Engineer: The target is a sulfurtransferase TusA family protein from Pseudoalteromonas, with this sequence: MTELCSGPEPKSVHDLRGLTCPALFVQFKWRLKHHNYTLGRLKLLLNQAQDLTDITHYLDGVAVKYRIIELENGEMYLEIADV

The starting nanobody, numbered sequentially rather than by an antibody scheme, is: EVQLVESGGGLVQAGGSLRLFCAASGFTFYLFLIAWLRQAPGKRREWVADIWPNGRTNYADSVKDRFTISRDNAKNTVSLQMNSLKPEDTAIYFCARPRELETNIDPRNVDIYAYWGQGTQVTVSS

Folding the sequences together gives this model.
């Protein structure tokens, strides 16, 4: 039985659905800081039930450019190309 | 389904005031920029004003100091208070939203708006 190659590829997409403050904000900041932006945009998977006000306020305050893309199923991506 | 519905248009004398409303549904309203644009007879749509999630506002030079855009995130509405109206303000007024929020988009560029209301007519008589 062949095991999958160990060492998962560095992810650019992280599922944060279901998290609320403070865990949501903590995970957001950790991913923002530790993502390797040479691999592409950081993409955080969220849904519209989550309150993103603190996240967007933080990003605005540190002048980090971001994009919010809503999907039809109530999911959304928060995407960051660099910090 | 993203919906934007304008209301509050009508006929008003020059120098008068009018307040437009845009009711939004089908998307996470507080996360998006909303703009007012207008189309006068025989002219292309032009940007009038925009309001960002953080409350930042911008206005076309032709309406600055006369128009005020505001939003109510509890009611999912954007409004446009129009004072000191001129006949040149006669147009169909639309509220619109970009396809996505990007922090470096140019709201003055009509082509970024993907979702539009049906429009509300404003007519300013002499």
């Amino acid at each position: 039985m062949t095991e999958l190659c160990s060492g998962p590829e560095p992810k650019s997409v992280h599922d944060l659905r279901g998290l609320t403050c403070p865990a949501l904000f903590v995970q957001f900041k950790w991913r923002l800081k530790h993502h390797n932006y040479t691999l592409g945009r950081l993409k955080l998977l969220l849904n519209q039930a989550q309150d993103l006000t603190d996240i967007t306020h933080y990003l605005d305050g540190v002048a980090v450019k971001y994009r919010i893309i809503e999907l039809e199923n109530g999911e959304m991506y928060l995407e960051i190309a660099d910090v | 389904e993203v919906q934007l519905v304008e209301s509050g248009g009508g006929l008003v004398q020059a120098g008068g005031s009018l307040r437009l409303f845009c009711a939004a549904s089908g998307f996470t309203f507080y996360l998006f920029l909303i703009a007012w644009l207008r189309q006068a007879p025989g002219k292309r749509r032009e940007w009038v004003a925009d309001i960002w999630p953080n409350g930042r506002t911008n206005y076309a030079d032709s309406v600055k100091d006369r128009f005020t855009i505001s939003r109510d995130n509890a009611k999912n509405t954007v409004s446009l208070q129009m004072n000191s109206l001129k006949p040149e303000d006669t147009a169909i007024y639309f509220c619109a939203r970009p396809r996505e929020l990007e922090t470096n988009i140019d709201p003055r560029n009509v082509d970024i708006y993907a979702y539009w209301g049906q429009g509300t007519q404003v007519t300013v008589s002499s």

Analyst: Every binding outcome here comes from a predicted interface, so structures and results alike are computed, not measured.

Engineer: What happens with Leu101 to Phe, in the binder's CDR3?

Analyst: Predicted binding is greatly improved, and this mutant becomes the parent sequence. Leu101 rests against Ile68, on a target strand, and their backbones share a hydrogen bond. Phe keeps both contacts and also reaches target Tyr66, while binder Phe32 now meets Ile68. The broader ring probably covers this hydrophobic patch more fully.

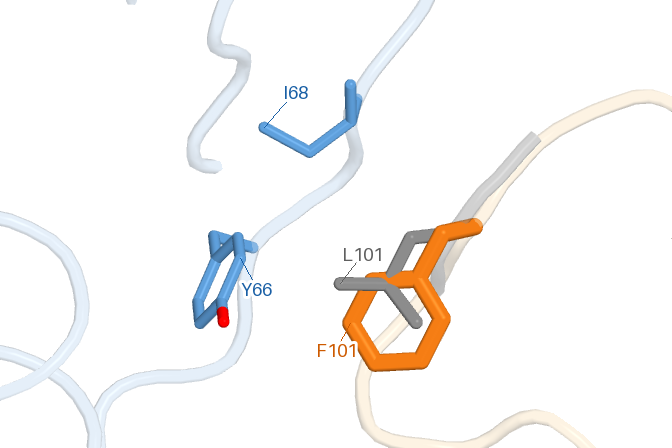
Binder Leu101 to Phe, with the old side chain in gray, the new one in orange, and target Tyr66 and Ile68 in blue. These views use one predicted model apiece and draw its polar contacts as dashes; only those that persist from model to model count as bonds in the text.

Engineer: And Phe101 to Ile at the same position?

Analyst: That is expected to hurt badly. Where Phe lies against target Tyr66 and Ile68, the Ile mutant has no reliably predicted placement. Hydrophobicity alone seems insufficient, and a shorter, branched side chain may be a poor substitute for a flat ring. Phe stays.

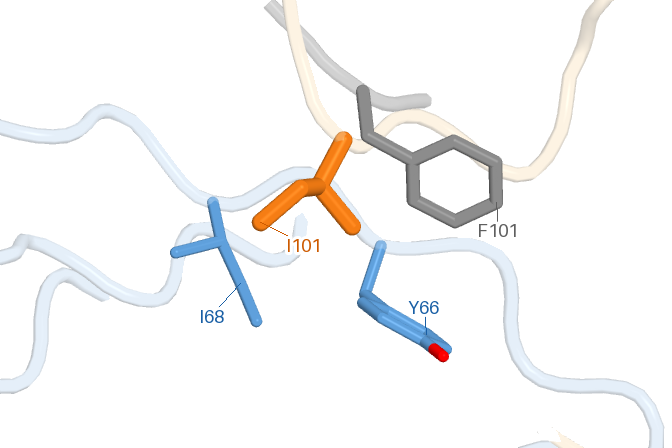
Binder Phe101 to Ile, with target Tyr66 and Ile68.

Engineer: How does Leu31 to Ser fare, in the binder's CDR1?

Analyst: Predicted binding falls sharply, so Leu is kept. It nestles among target Leu52, Ile68 and Met76, all nonpolar. With Ser, the complex cannot be modelled with confidence. A small polar side chain would presumably leave that greasy surface poorly covered.

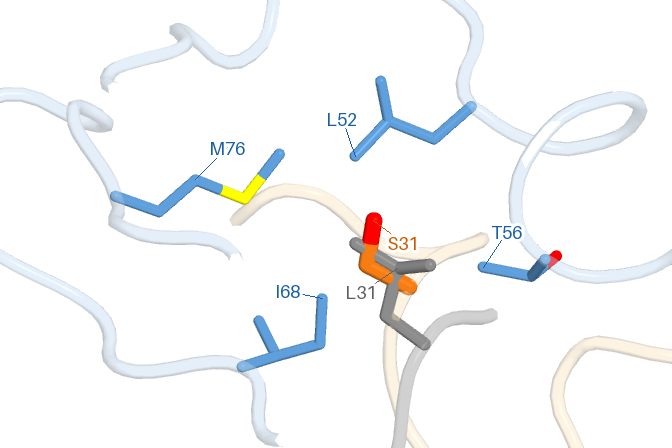
Binder Leu31 to Ser, with target Leu52, Thr56, Ile68 and Met76.

Engineer: What about Phe101 to Trp in CDR3?

Analyst: Predicted binding is much reduced, and Phe remains. Trp touches the same target residues, Tyr66 and Ile68, and preserves the backbone hydrogen bond. Binder Glu102 even gains a salt bridge to target Arg41. These contacts don't explain the loss, though the bulkier ring may fit less comfortably.

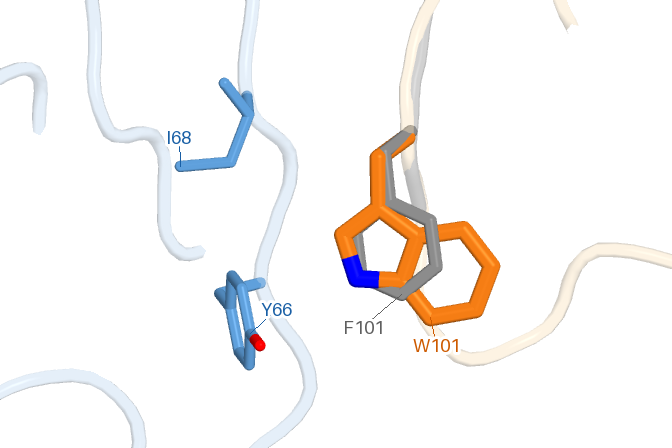
Binder Phe101 to Trp, with target Tyr66 and Ile68.

Engineer: What does Tyr30 to Lys do in CDR1?

Analyst: It is expected to hurt, so Tyr stays. Tyr30 hydrogen-bonds to the backbone of Leu52 in a target loop. Lys instead forms a salt bridge with target Asp51 and a hydrogen bond with Thr53. Binder Asn104 gains contact with target Lys65, but binder Leu31 loses Leu52. The new polar pairings apparently fail to make up for the hold on Leu52.

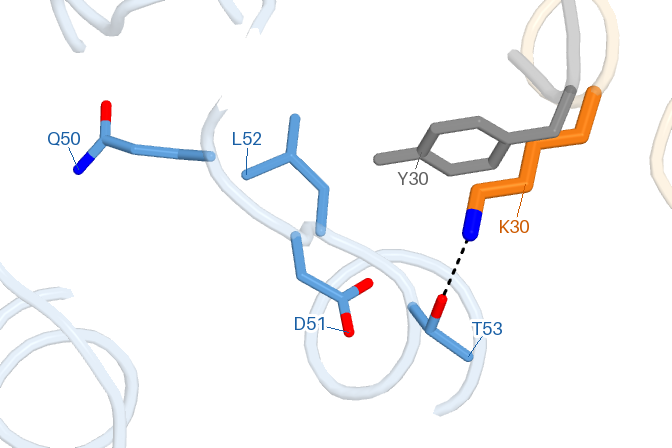
Binder Tyr30 to Lys, with target Gln50, Asp51, Leu52 and Thr53.

Engineer: And Tyr30 to Gly?

Analyst: This mutant suffers a large drop in predicted binding and is set aside. Gly has no side chain to reach the backbone of target Leu52 and makes no lasting contact. Binder Thr28 also loses its hydrogen bonds to target Glu70. Added flexibility in CDR1 may compound the missing contact.

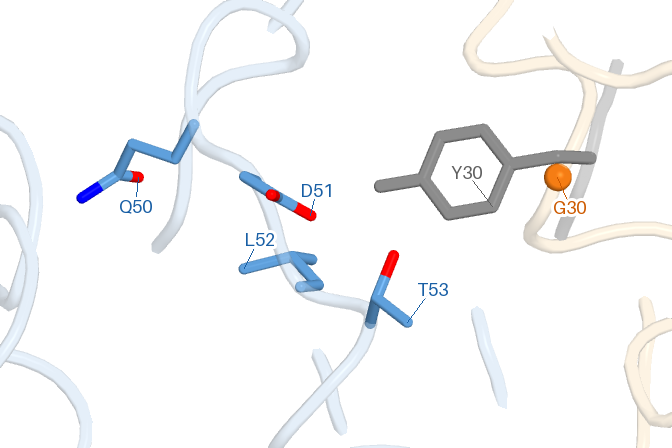
Binder Tyr30 to Gly, with target Gln50, Asp51, Leu52 and Thr53.

Engineer: How about Tyr30 to His?

Analyst: Predicted binding is greatly reduced here too, and the parent sequence stands. His leans against target Leu52 but lacks Tyr's hydrogen bond to its backbone, and the bonds from binder Thr28 to target Glu70 again disappear. The shorter ring probably cannot place a donor where Tyr puts its hydroxyl.

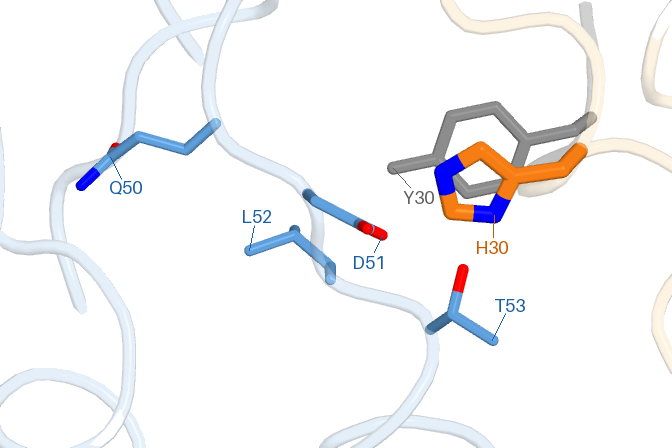
Binder Tyr30 to His, with target Gln50, Asp51, Leu52 and Thr53.

Engineer: What comes of Glu100 to His, in CDR3?

Analyst: Predicted binding is improved, and His100 joins the parent sequence. Glu forms a salt bridge with target Arg67 and sits against Ile69. His keeps only the Ile69 contact, and binder Thr28 loses its hydrogen bonds to target Glu70. Those losses don't account for a gain, but they suggest that neither the salt bridge nor the Thr28 bonds are essential.

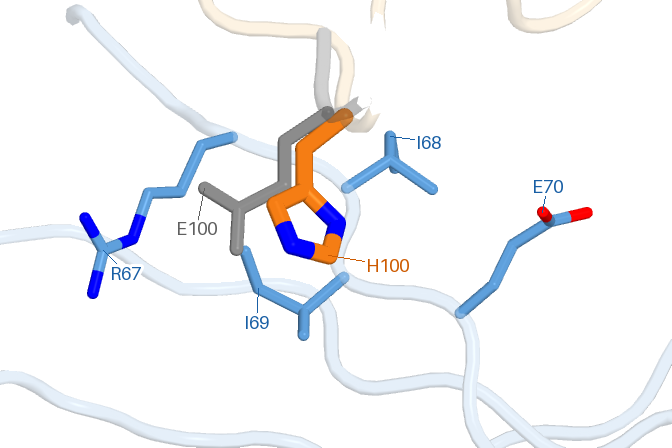
Binder Glu100 to His, with target Arg67, Ile68, Ile69 and Glu70.

Engineer: Further along that loop, what about Thr103 to Glu?

Analyst: The swap is expected to hurt severely, so Thr is retained. Thr lies against target Lys65 and Tyr66, and bonds to the Tyr66 backbone through both its own backbone and its hydroxyl. Glu keeps only the Lys65 contact and brings its negative charge near Asp60 on a target helix. Repulsion and lost hydrogen bonds likely outweigh the salt bridge that binder Glu102 gains with target Arg67.

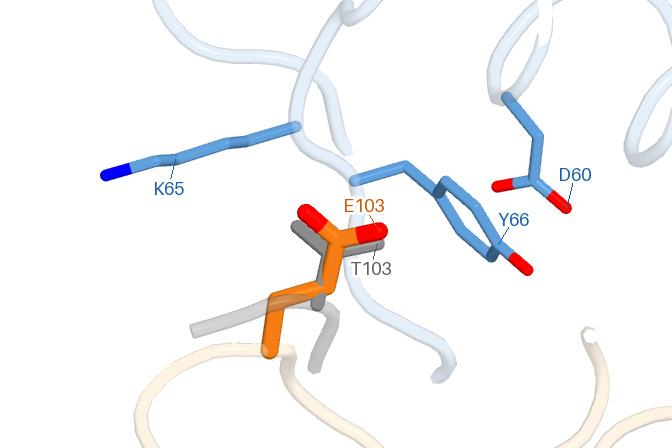
Binder Thr103 to Glu, with target Asp60, Lys65 and Tyr66.

Engineer: How does Thr28 to Ala do in CDR1?

Analyst: It is expected to help, and Ala28 is carried forward. In the parent sequence, Thr28 by now only grazes target Gln48, Glu70 and Met76, and Ala just brushes Gln48. The contacts offer no clear cause. One possibility is that a hydroxyl without a steady partner is better removed from the interface's edge.

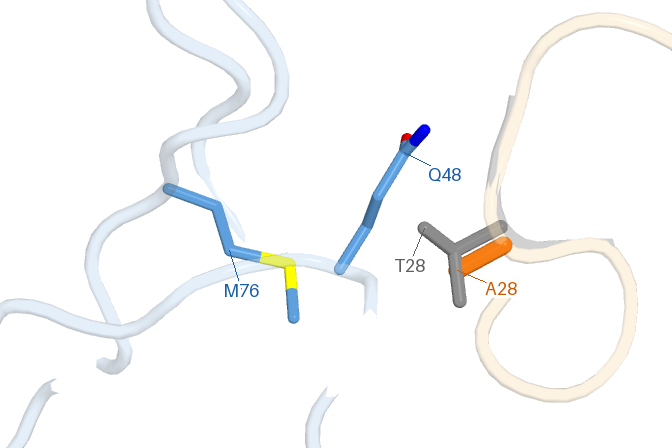
Binder Thr28 to Ala, with target Gln48 and Met76.

Engineer: What happens with Tyr30 to Phe in the same loop?

Analyst: Predicted binding drops steeply, and Tyr stays. In the current parent sequence, Tyr30 rests on target Leu52 and hydrogen-bonds to the backbones of Gln50 and Leu52. The Phe mutant yields no trustworthy arrangement of the complex. Since Phe lacks only the hydroxyl, that group probably anchors the ring to this target loop.

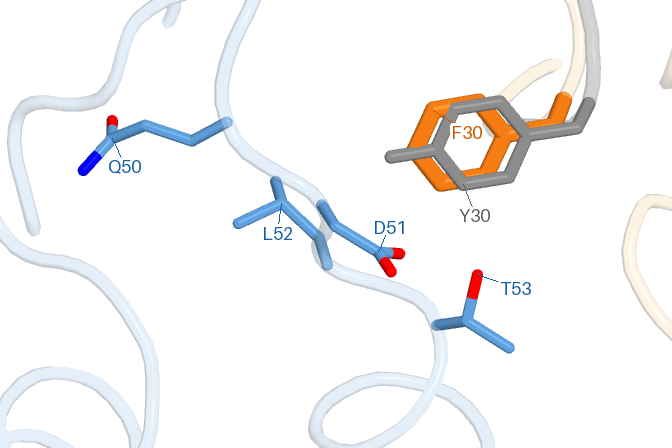
Binder Tyr30 to Phe, with target Gln50, Asp51, Leu52 and Thr53.

Engineer: And Tyr115 to Phe, in CDR3?

Analyst: Predicted binding is essentially unchanged, so the parent sequence keeps Tyr. Tyr115 only skims target Glu70, and Phe has no persistent contact. This hydroxyl seems to matter little, which shows how much the same swap depends on its surroundings.

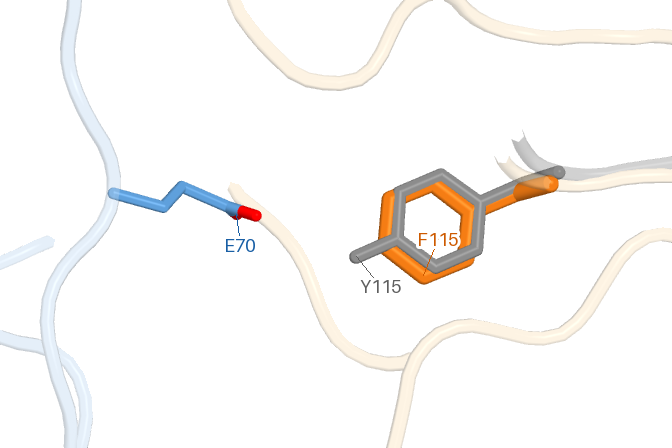
Binder Tyr115 to Phe, with target Glu70.

Engineer: What about Tyr115 to Asn?

Analyst: That reduces predicted binding and is not kept. Asn gives up the faint touch on target Glu70, but so does Phe, so target contacts don't explain the difference. An aromatic ring here may support the shape of the binder's own CDR3.

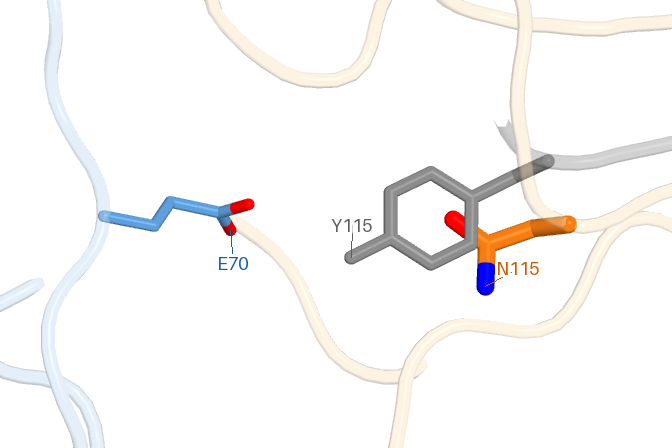
Binder Tyr115 to Asn, with target Glu70.

Engineer: Back in CDR1, how does Tyr30 to Arg fare?

Analyst: It is expected to hurt, leaving Tyr in place. Arg hydrogen-bonds to target Thr53, and binder Ala28 settles against target Gln48. However, Tyr's bonds to the Gln50 and Leu52 backbones are gone, along with its packing against Leu52. As with Lys, a long flexible side chain finds another partner but seems unable to reproduce Tyr's fit.

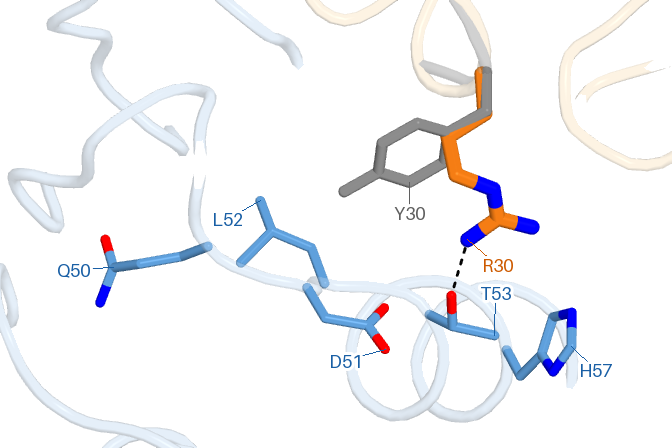
Binder Tyr30 to Arg, with target Gln50, Asp51, Leu52, Thr53 and His57.

Engineer: What does Phe101 to Gly do in CDR3?

Analyst: Predicted binding is reduced, so Phe stays. Gly preserves the backbone hydrogen bond with target Ile68 but loses the ring's packing against Tyr66 and Ile68. Binder Phe32 also parts from Ile68, and binder Thr103 from target Lys65. The penalty is smaller than with Ile or Trp, although those are swaps in an earlier parent sequence. A gap may be easier to tolerate here than an ill-fitting side chain.

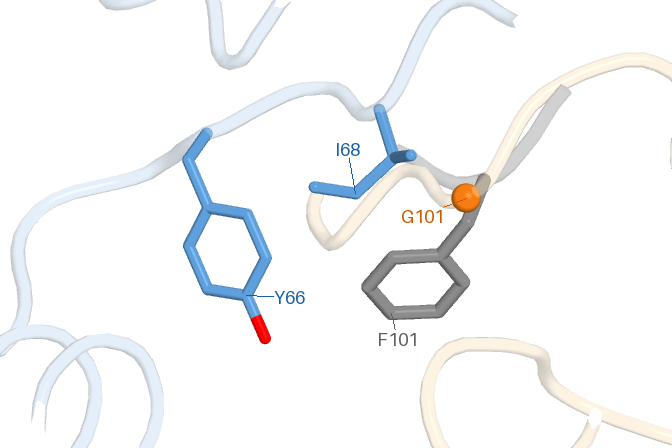
Binder Phe101 to Gly, with target Tyr66 and Ile68.

Engineer: And Arg97 to Tyr, at the start of CDR3?

Analyst: A large loss of binding is predicted, and Arg is retained. Arg97 forms a salt bridge with Glu70 on the target strand, whereas Tyr makes only glancing contact with it. A neutral ring cannot supply that charge pairing, which is the likely reason.

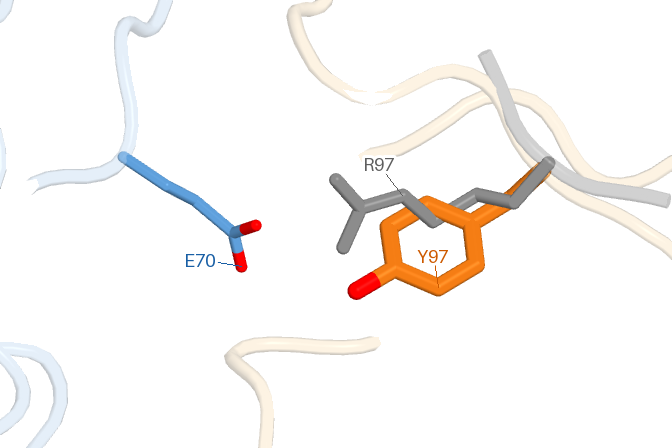
Binder Arg97 to Tyr, with target Glu70.

Engineer: Which design comes out best overall?

Analyst: The one combining Leu101 to Phe, Glu100 to His and Thr28 to Ala. Its predicted binding is greatly improved over the start, and its interface is modelled with confidence. Its sequence is: EVQLVESGGGLVQAGGSLRLFCAASGFAFYLFLIAWLRQAPGKRREWVADIWPNGRTNYADSVKDRFTISRDNAKNTVSLQMNSLKPEDTAIYFCARPRHFETNIDPRNVDIYAYWGQGTQVTVSS

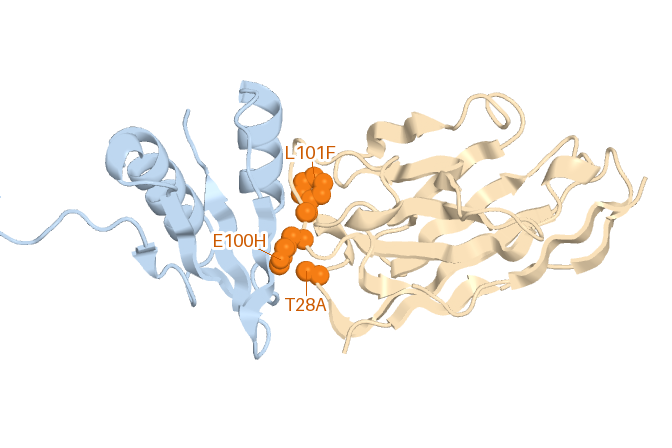
The whole final complex, with the target in pale blue, the binder in pale orange, and the side chains that differ from the start as orange spheres.

Engineer: So what does this target want from a binder?

Analyst: The predictions favor a CDR3 that pairs its backbone with target Tyr66 and Ile68. On the binder, that goes with Phe101, whose ring covers both residues, and Thr103, whose small hydroxyl side chain adds a hydrogen bond. Positively charged Arg97 pairs with target Glu70. His is preferred to Glu at binder position 100, beside target Ile69, while binder Glu102 rests against target Arg67 but has no swap to show its worth.

In CDR1, they favor Tyr30, with its hydroxyl reaching the backbones of target Gln50 and Leu52, and hydrophobic Leu31 against target Leu52 and Met76. Binder Phe32, also unvaried, lies over target Ile68 and Glu70. At the binder's margins, Ala is preferred to Thr at 28, and either Tyr or Phe serves at 115.

The predictions argue against Ile, Trp or Gly at binder position 101, a small polar residue at 31, and a negative charge at 103 near target Asp60. They also disfavor giving up Arg97's charge or Tyr30's combination of ring and hydroxyl. Extra salt bridges do not rescue the mutants that gain them, so shape and backbone hydrogen bonds appear to deserve priority.